Sequence variants of a minibinder against a Prochlorococcus esterase

The starting design was a helical minibinder of 86 residues, modelled with its N-terminal loop and first helices lying against a predicted esterase from Prochlorococcus. The target sequence may represent a single domain of that protein. Nothing here was measured: every structure and every effect on binding was computed.

Target sequence: MGKELFSFNSEIASHRLILLHGWGADAEDLIPLGQILLKEMEKNIELISLRAPCLHPQGAGRQWYGLFPSNWVEAEQATQDLRIRLNKLASSKIPLEKTVLLGFSQGGAMALAAGASLPLAGLVGCSAYPHPGLRANNNSPPVFLSHGKLDEVVPVNQSKQLFNLFNQKTDLVELHLFDGAHEIPNELIKNIQIFLDKCIK

Starting binder sequence: LFKNKKAENLSKLFRLAYAAKELLGVDLEKLLEETKELLGNEEFFKEVRRLYRQFKKAKGDEEAQKKVLRKFLRAVKKARREWEAQ

The predicted pose of the binder on its target:
């Protein structure tokens, strides 16, 4: 069992970016992306990457909950557990209101499911999908969604559904579609950075 | 650019395996166990990706989907035998 999380720049940070990796990946997967995203930021931002709680059935990577089929009972428990983890990380120095979640794939679904009801500064869902019963409300954080049009793993329509779900309750939702597959392309880096700047004050 | 090709390959493998359980009645746990030693086998995953595309193309045609899944099961057995022979 490895570390539950990785943390960078914790000593002087006033804000936080939390990364949620995809199914079958691990906490290290998104760290280089997080470092690139934060390079040009003026604020001191702690980068945290959370390790998903469960071993992947193939043994090497991690998962938030089981897939194929999607285990929605386990997903609901994982969502509640993630909210507890996030509240435990929050402090007077870096409250939830100064924290952004970024997730990819299953980690994106987790970010939206856990974060839609929390007073977070922002949510980034890359190649994400809605859990059953996901609800947005008027106080949901700003949301950035991205998706490859040719994604064979998570159909692009899933992010279109996410956009519609949040846009019915708030006007702080962005949807960025690109000519690509199940990925976060370099062309989106600047767009995500602009979103992060809007979220952190 | 961030891609997780290993996770994409695993996703396609699991989707075919689950479909084989649902449509052909195979033991999902046994099937997935047989693939554990194949996770680094690029030739096997080229076949998995090819069969996954055929399976998606056959959506709505259960008999065509079953044919693809039987090919998938044969591909697992072939790759498993080759791995064991090493």
């Amino acid at each position: 069992m490895g570390k539950e999380l990785f943390s960078f720049n914790s000593e002087i940070a006033s804000h936080r970016l939390i990364l949620l990796h995809g199914w079958g990946a691990d906490a290290e997967d998104l760290i280089p992306l997080g470092q690139i995203l934060l390079k040009e930021m003026e604020k001191n931002i702690e980068l945290i990457s959370l390790r998903a709680p469960c071993l992947h059935p193939q043994g090497a990577g991690r998962q938030w909950y089981g897939l194929f089929p999607s285990n929605w009972v386990e997903a609901e428990q994982a969502t509640q557990d993630l909210r507890i983890r996030l509240n435990k990380l929050a402090s007077s120095k870096i409250p939830l209101e100064k924290t952004v979640l970024l997730g990819f794939s299953q980690g994106g679904a987790m970010a939206l499911a856990a974060g839609a009801s929390l007073p977070l500064a922002g949510l980034v869902g890359c190649s994400a999908y809605p859990h059953p019963g996901l609800r947005a409300n008027n106080n949901s954080p700003p949301v950035f969604l991205s998706h490859g049009k040719l994604d064979e793993v998570v159909p692009v329509n899933q992010s279109k559904q996410l956009f519609n779900l949040f846009n019915q309750k708030t006007d702080l939702v962005e949807l960025h579609l690109f000519d690509g597959a199940h990925e976060i392309p370099n062309e989106l880096i600047k767009n995500i950075q602009i979103f992060l700047d809007k979220c952190i004050k | 650019l961030f891609k997780n090709k290993k996770a994409e390959n695993l996703s396609k493998l699991f989707r075919l395996a689950y479909a084989a359980k649902e449509l052909l009645g195979v033991d999902l746990e046994k099937l997935l166990e047989e693939t554990k030693e194949l996770l680094g086998n690029e030739e096997f995953f080229k076949e998995v990706r090819r069969l996954y595309r055929q399976f998606k193309k056959a959506k709505g045609d259960e008999e065509a989907q079953k044919k693809v899944l039987r090919k998938f099961l044969r591909a697992v057995k072939k790759a498993r035998r080759e791995w064991e022979a090493q």

The binder's N-terminal loop ran along target residues E183 to N186. Binder L1 lay against E183 and P185, with a backbone hydrogen bond to N186, while F2 paired its backbone with that of I184 and K3 rested on E183. In binder helix 1, F14 sat among target W23, H56, P57, Q58 and F68, and R15 and Y18 also leaned on F68. Earlier in that helix, E8 touched target V153 and H182, and K12 formed a salt bridge with target E152. From helix 2, binder T35, K36 and L39 gathered around target Q58. Each trial below was made from, and compared with, the best design up to that point, called the parent.

Trial 1, F14V, was predicted to impair binding. The parent's phenylalanine reached target W23, H56, P57, Q58 and F68, joining several loops through a single side chain. The variant could not be placed reliably on the target, so its contacts are unknown. Valine is hydrophobic but short and branched, and probably could not fill the space the ring had occupied. F14 was retained.

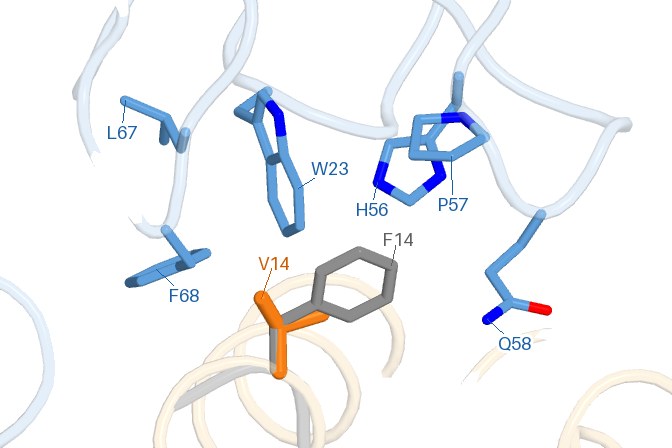
F14V laid onto the parent's pose, with the old side chain in gray, the new one in orange, and target W23, H56, P57, Q58, L67 and F68 in blue. The close-ups each come from a single predicted structure, whose polar contacts are dashed; the description keeps to bonds found in a majority of the models.

Trial 2, K6W/L39Y, was predicted to be strongly deleterious. Binder K6 had only grazed target A60, whereas L39 had rested against target Q58. The model found no dependable arrangement for the variant. Either large aromatic group might have crowded the interface, but the effects of the two could not be separated. Neither was kept.

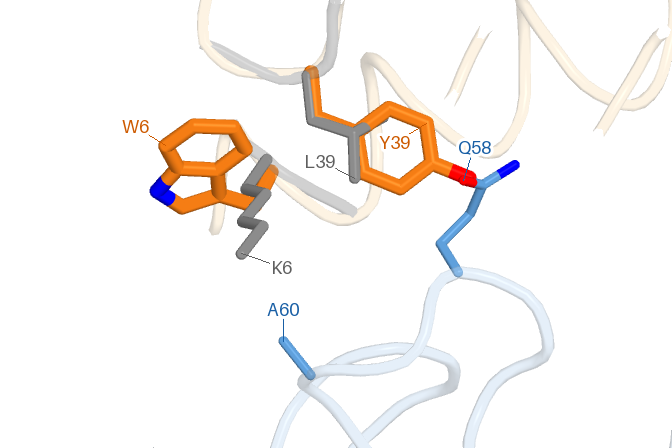
L39Y and K6W laid onto the parent's pose, near target Q58 and A60.

In trial 3, E8G/L39I made the design less likely to bind, by the model. Binder E8 had lain against target V153 and H182, and L39 against Q58, but the variant's position was too uncertain to assign contacts. Glycine removes a side chain and tends to loosen a helix, while isoleucine moves leucine's branch closer to the backbone. Either could have contributed, and the parent stayed unchanged.

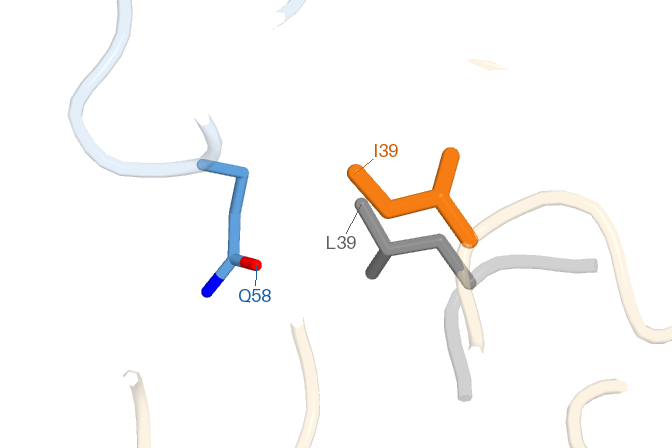
L39I beside target Q58.

Trial 4, L1G, was predicted to improve binding greatly. The leucine's contacts with target E183 and P185 disappeared, while the backbone hydrogen bond to target N186 survived. Lost packing does not itself explain a gain. One possibility is that a residue without a side chain let the terminus settle more easily along the target, in which case the leucine had been touching the surface without helping. This variant became the parent.

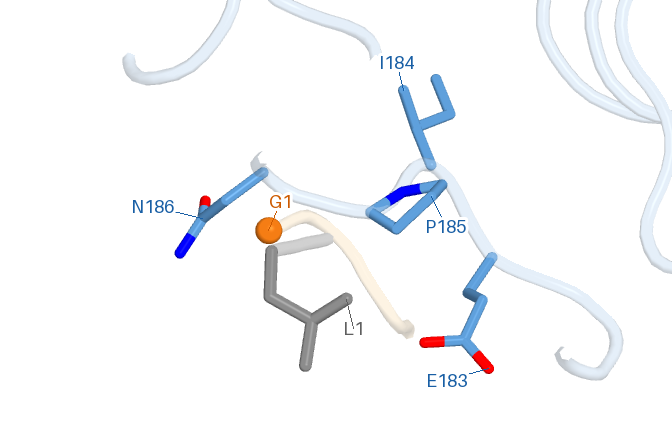
L1G alongside target E183, I184, P185 and N186.

Trial 5, N4Y, was predicted to impair binding severely. The asparagine had touched target D29 and hydrogen-bonded to it. Tyrosine lost that bond, spread across target D29, L30, F104 and I184, and made a backbone hydrogen bond with I184. Meanwhile binder F2 left D29, L30 and F104 for target L33 and I36. The new ring thus appeared to compete for a site that F2 already filled, so its added contacts came at a neighbour's expense. The mutation was discarded.

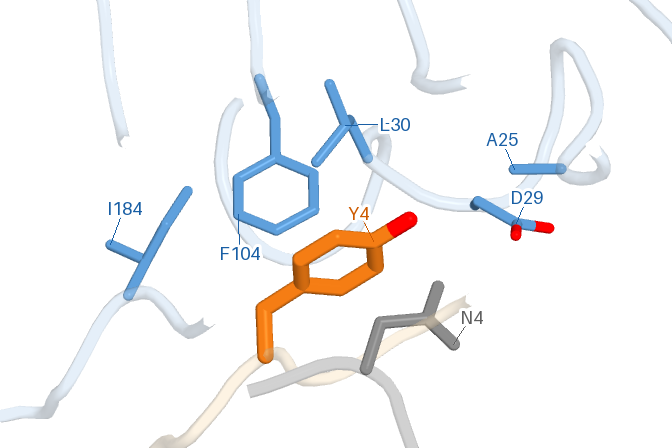
N4Y, with the parent laid onto the variant's pose, among target A25, D29, L30, F104 and I184.

Trial 6, L28Q, was predicted to be highly beneficial. Leucine at this position in helix 2 had scarcely reached target F68, whereas glutamine hydrogen-bonded to the F68 backbone. Binder S11 also came into contact with F68. Loops often leave backbone groups available for hydrogen bonding, which may explain why a polar amide served better than a hydrocarbon even beside an aromatic residue. L28Q was carried forward with L1G.

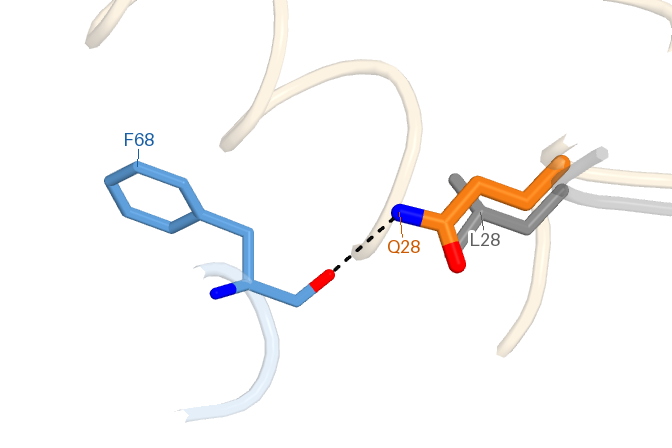
L28Q next to target F68.

In trial 7, G1M/K6V left the design far less likely to bind, by the model. In the parent, G1 made its backbone hydrogen bond to target N186, and K6 had no consistent partner. No trustworthy pose emerged for the variant. Restoring bulk at position 1 may have undone the benefit of L1G, although valine's poor fit to helices offers another explanation. Both mutations were dropped.

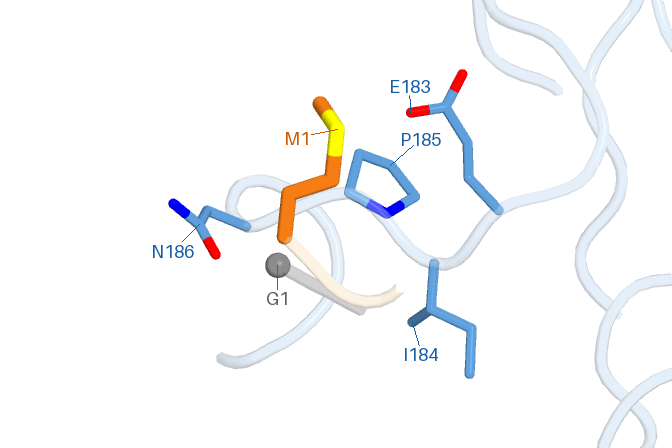
G1M alongside target E183, I184, P185 and N186.

Trial 8, Y18H, was predicted to be neutral. Histidine lay against target F68 and P69, just as tyrosine had. The smaller ring apparently covered enough of this patch, suggesting that the tyrosine hydroxyl contributed little. With no clear advantage to the change, the parent kept Y18.

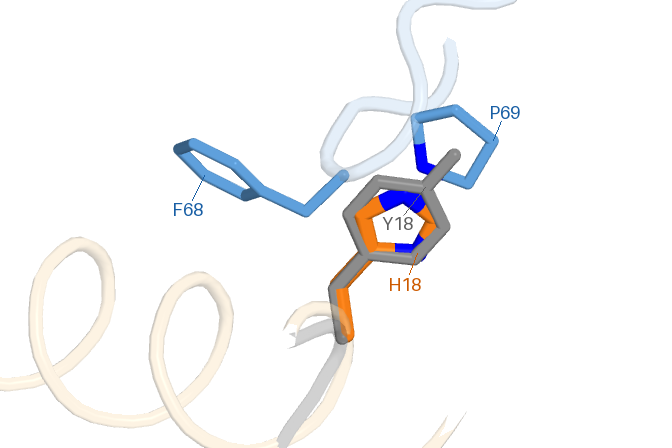
Y18H against target F68 and P69.

Trial 9, E8H, was predicted to be markedly deleterious. The parent's glutamate rested on target H182, while the histidine touched V153 instead, and binder N4 lost its packing against target D29. A flexible, acidic side chain may suit the surroundings of H182 better than a ring does. That reading also fitted the earlier E8G/L39I result, although the contacts did not establish whether charge or shape mattered more. E8 stayed.

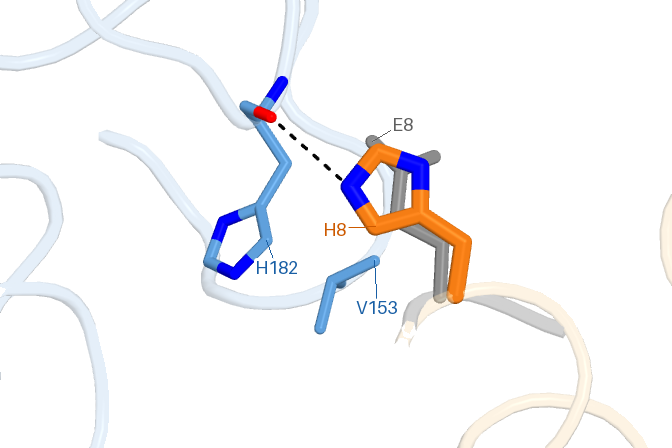
E8H near target V153 and H182.

Trial 10, F2M/K12R, was predicted to impair binding greatly. Methionine preserved the backbone pairing with target I184 and the contacts with L30, F104 and I184, but exchanged D29 for L33. Arginine at position 12 only brushed target E152, where lysine had formed a salt bridge, and binder R53 bridged to E152 instead. Binder K3 also lost contact with target E183, as did S11 with F68. Two chemically conservative mutations had therefore disturbed several parts of the interface. Neither could be blamed alone, and neither was retained.

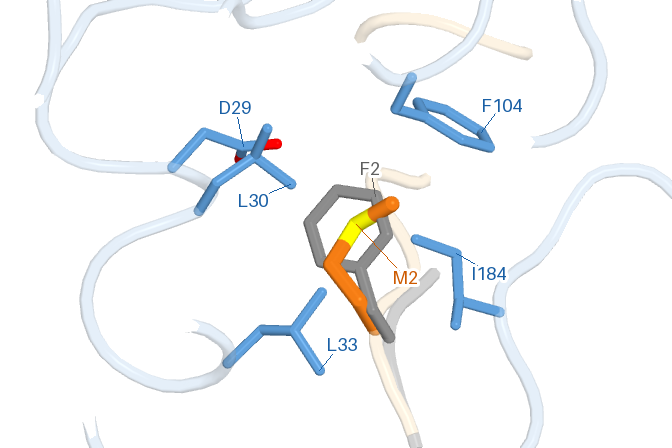
F2M among target D29, L30, L33, F104 and I184.

In trial 11, Y18M left predicted binding about the same. Methionine maintained the contacts with target F68 and P69, although binder N4 no longer packed against target D29. Taken with Y18H, this suggested that position 18 could cover the patch without being aromatic. The parent was unchanged.

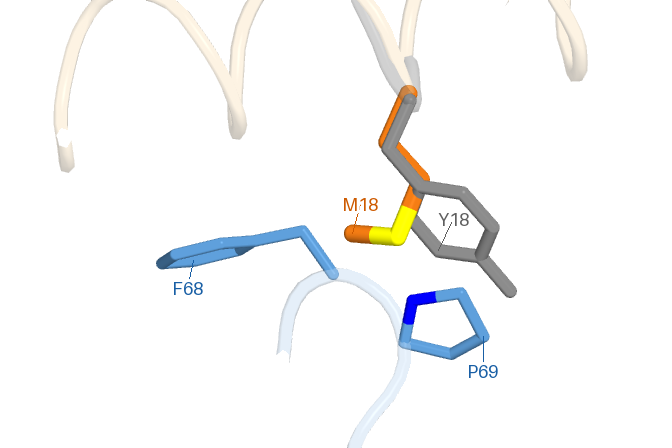
Y18M against target F68 and P69.

Trial 12, K3R/Y52H, was predicted to improve binding. Arginine kept lysine's contact with target E183 and added a salt bridge to it. In helix 3, histidine lay against target E152, replacing the tyrosine's hydrogen bond to that residue's backbone. The packing of binder N4 on target D29 was again lost. Arginine's broad, charged tip pairs well with a carboxylate, making the new bridge a plausible source of the gain, but neither mutation was tested alone. Both joined L1G and L28Q in the new parent.

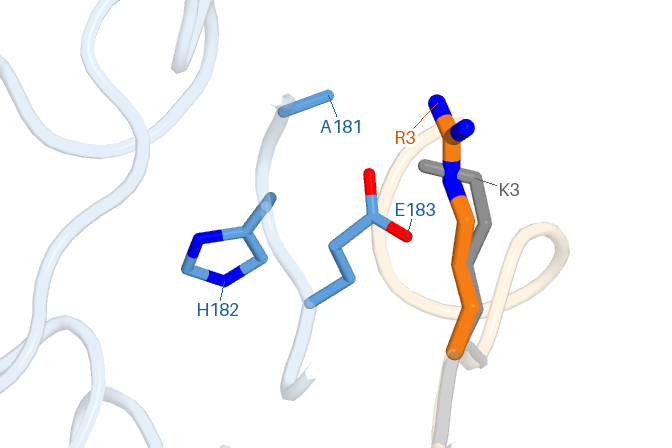
K3R beside target A181, H182 and E183.

Trial 13, S11I, was predicted to have little effect on binding. Serine in helix 1 had touched target F68, and isoleucine reached W23 and V153 as well. Elsewhere, binder K36 lost a hydrogen bond to the backbone of target P57. That loss may have offset the extra hydrophobic contact, or the extra contact may simply have been worth little. The mutation was not adopted.

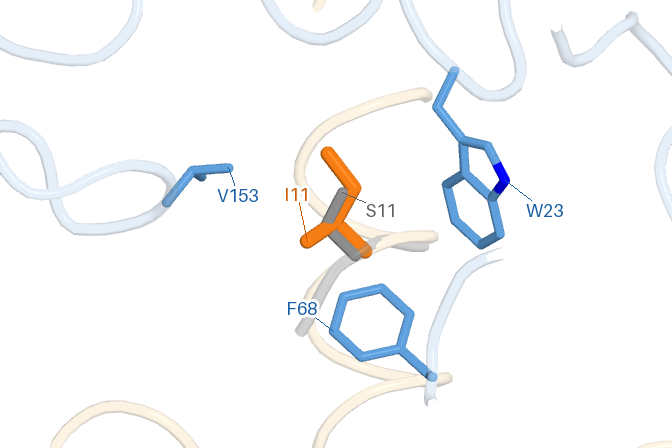
S11I among target W23, F68 and V153.

Trial 14, S11V, gave a design about as likely to bind as the parent, by the model. Valine also reached target W23, F68 and V153, while the backbone hydrogen bond from binder L32 to target Q58 disappeared. Position 11 seemed to have room for either branched hydrophobic residue, yet a broader contact did not translate into a better design. Serine remained.

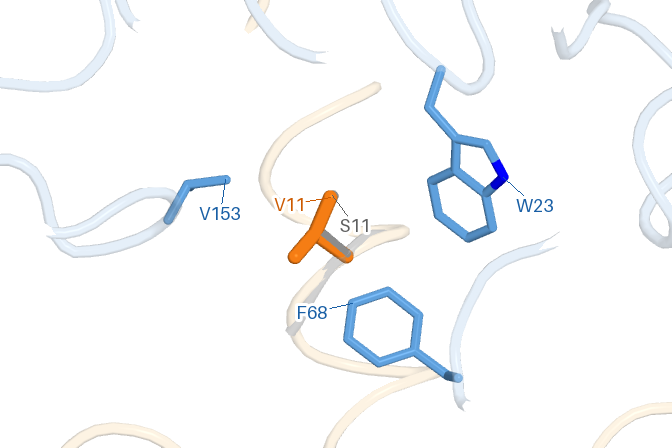
S11V among target W23, F68 and V153.

Trial 15, G1Q/F14L, was predicted to be strongly deleterious. Glutamine preserved the backbone hydrogen bond to target N186. Leucine held on to target W23 and F68 but did not reach H56, P57 or Q58. Binder L10 gained contacts with target W23 and H56, and S11 with W23, while in helix 2, L32 lost its bond to Q58 and K36 lost its hold on P57 and Q58. As with F14V, a smaller side chain may have failed to span these loops. However, the pair also restored a side chain at position 1, so the cause remained ambiguous. Neither mutation was kept.

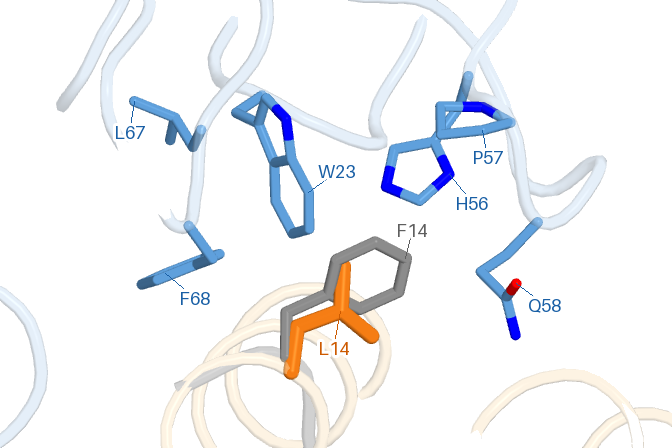
F14L among target W23, H56, P57, Q58, L67 and F68.

Trial 16, L13M, was predicted to be neutral. Leucine and methionine alike made only glancing contact with target Q58, and binder L32 lost its backbone hydrogen bond to Q58 without evident cost. This position in helix 1 was probably too peripheral for so mild a change to matter. The parent was retained.

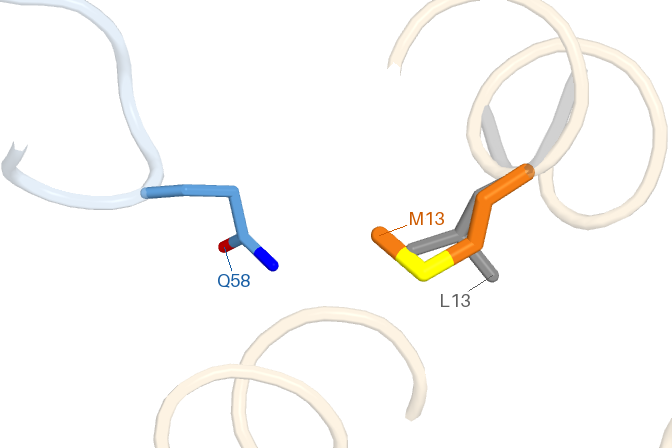
L13M near target Q58.

The best design overall was the variant from trial 12, which carried L1G/K3R/L28Q/Y52H. By the model, it was far more likely to bind than the starting design, and its interface was predicted with confidence.

Final binder sequence: GFRNKKAENLSKLFRLAYAAKELLGVDQEKLLEETKELLGNEEFFKEVRRLHRQFKKAKGDEEAQKKVLRKFLRAVKKARREWEAQ

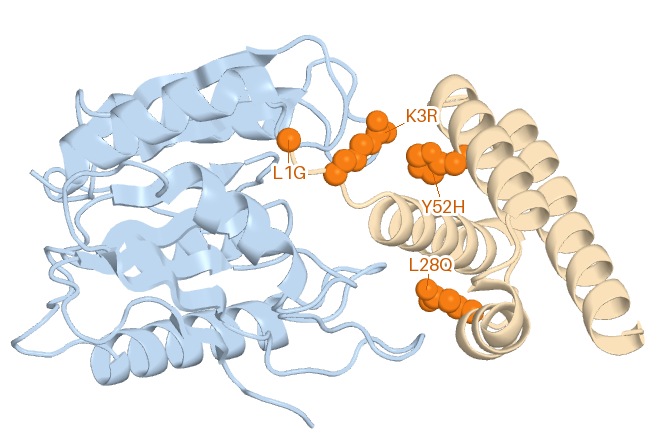
The final complex, with the target in pale blue, the binder in pale orange, and the side chains that differ from the start as orange spheres.

Against this target, the predictions favored an N-terminal loop that hydrogen-bonds through its backbone to target I184 and N186. Within that binder loop they favored glycine at position 1, phenylalanine at 2 against target L30 and F104, and a small polar asparagine at 4 to bond with target D29. Arginine at 3, bridging to target E183, was favored in combination with histidine at 52.

In the binder's helices, the preferred arrangement had a large aromatic ring at position 14 spanning target W23, H56 to Q58 and F68, glutamate at 8 beside target H182, and glutamine at 28 to bond with the F68 backbone. It also retained basic K12 and R53 at target E152, R15 against F68, and the helix 2 contacts around Q58, although their individual contributions were not isolated. Binder positions 11, 13 and 18 tolerated the replacements tried. The predictions argued against a bulky first residue, a competing ring at position 4, histidine at 8 and a smaller side chain at 14, and they did not reward added hydrophobic contact for its own sake.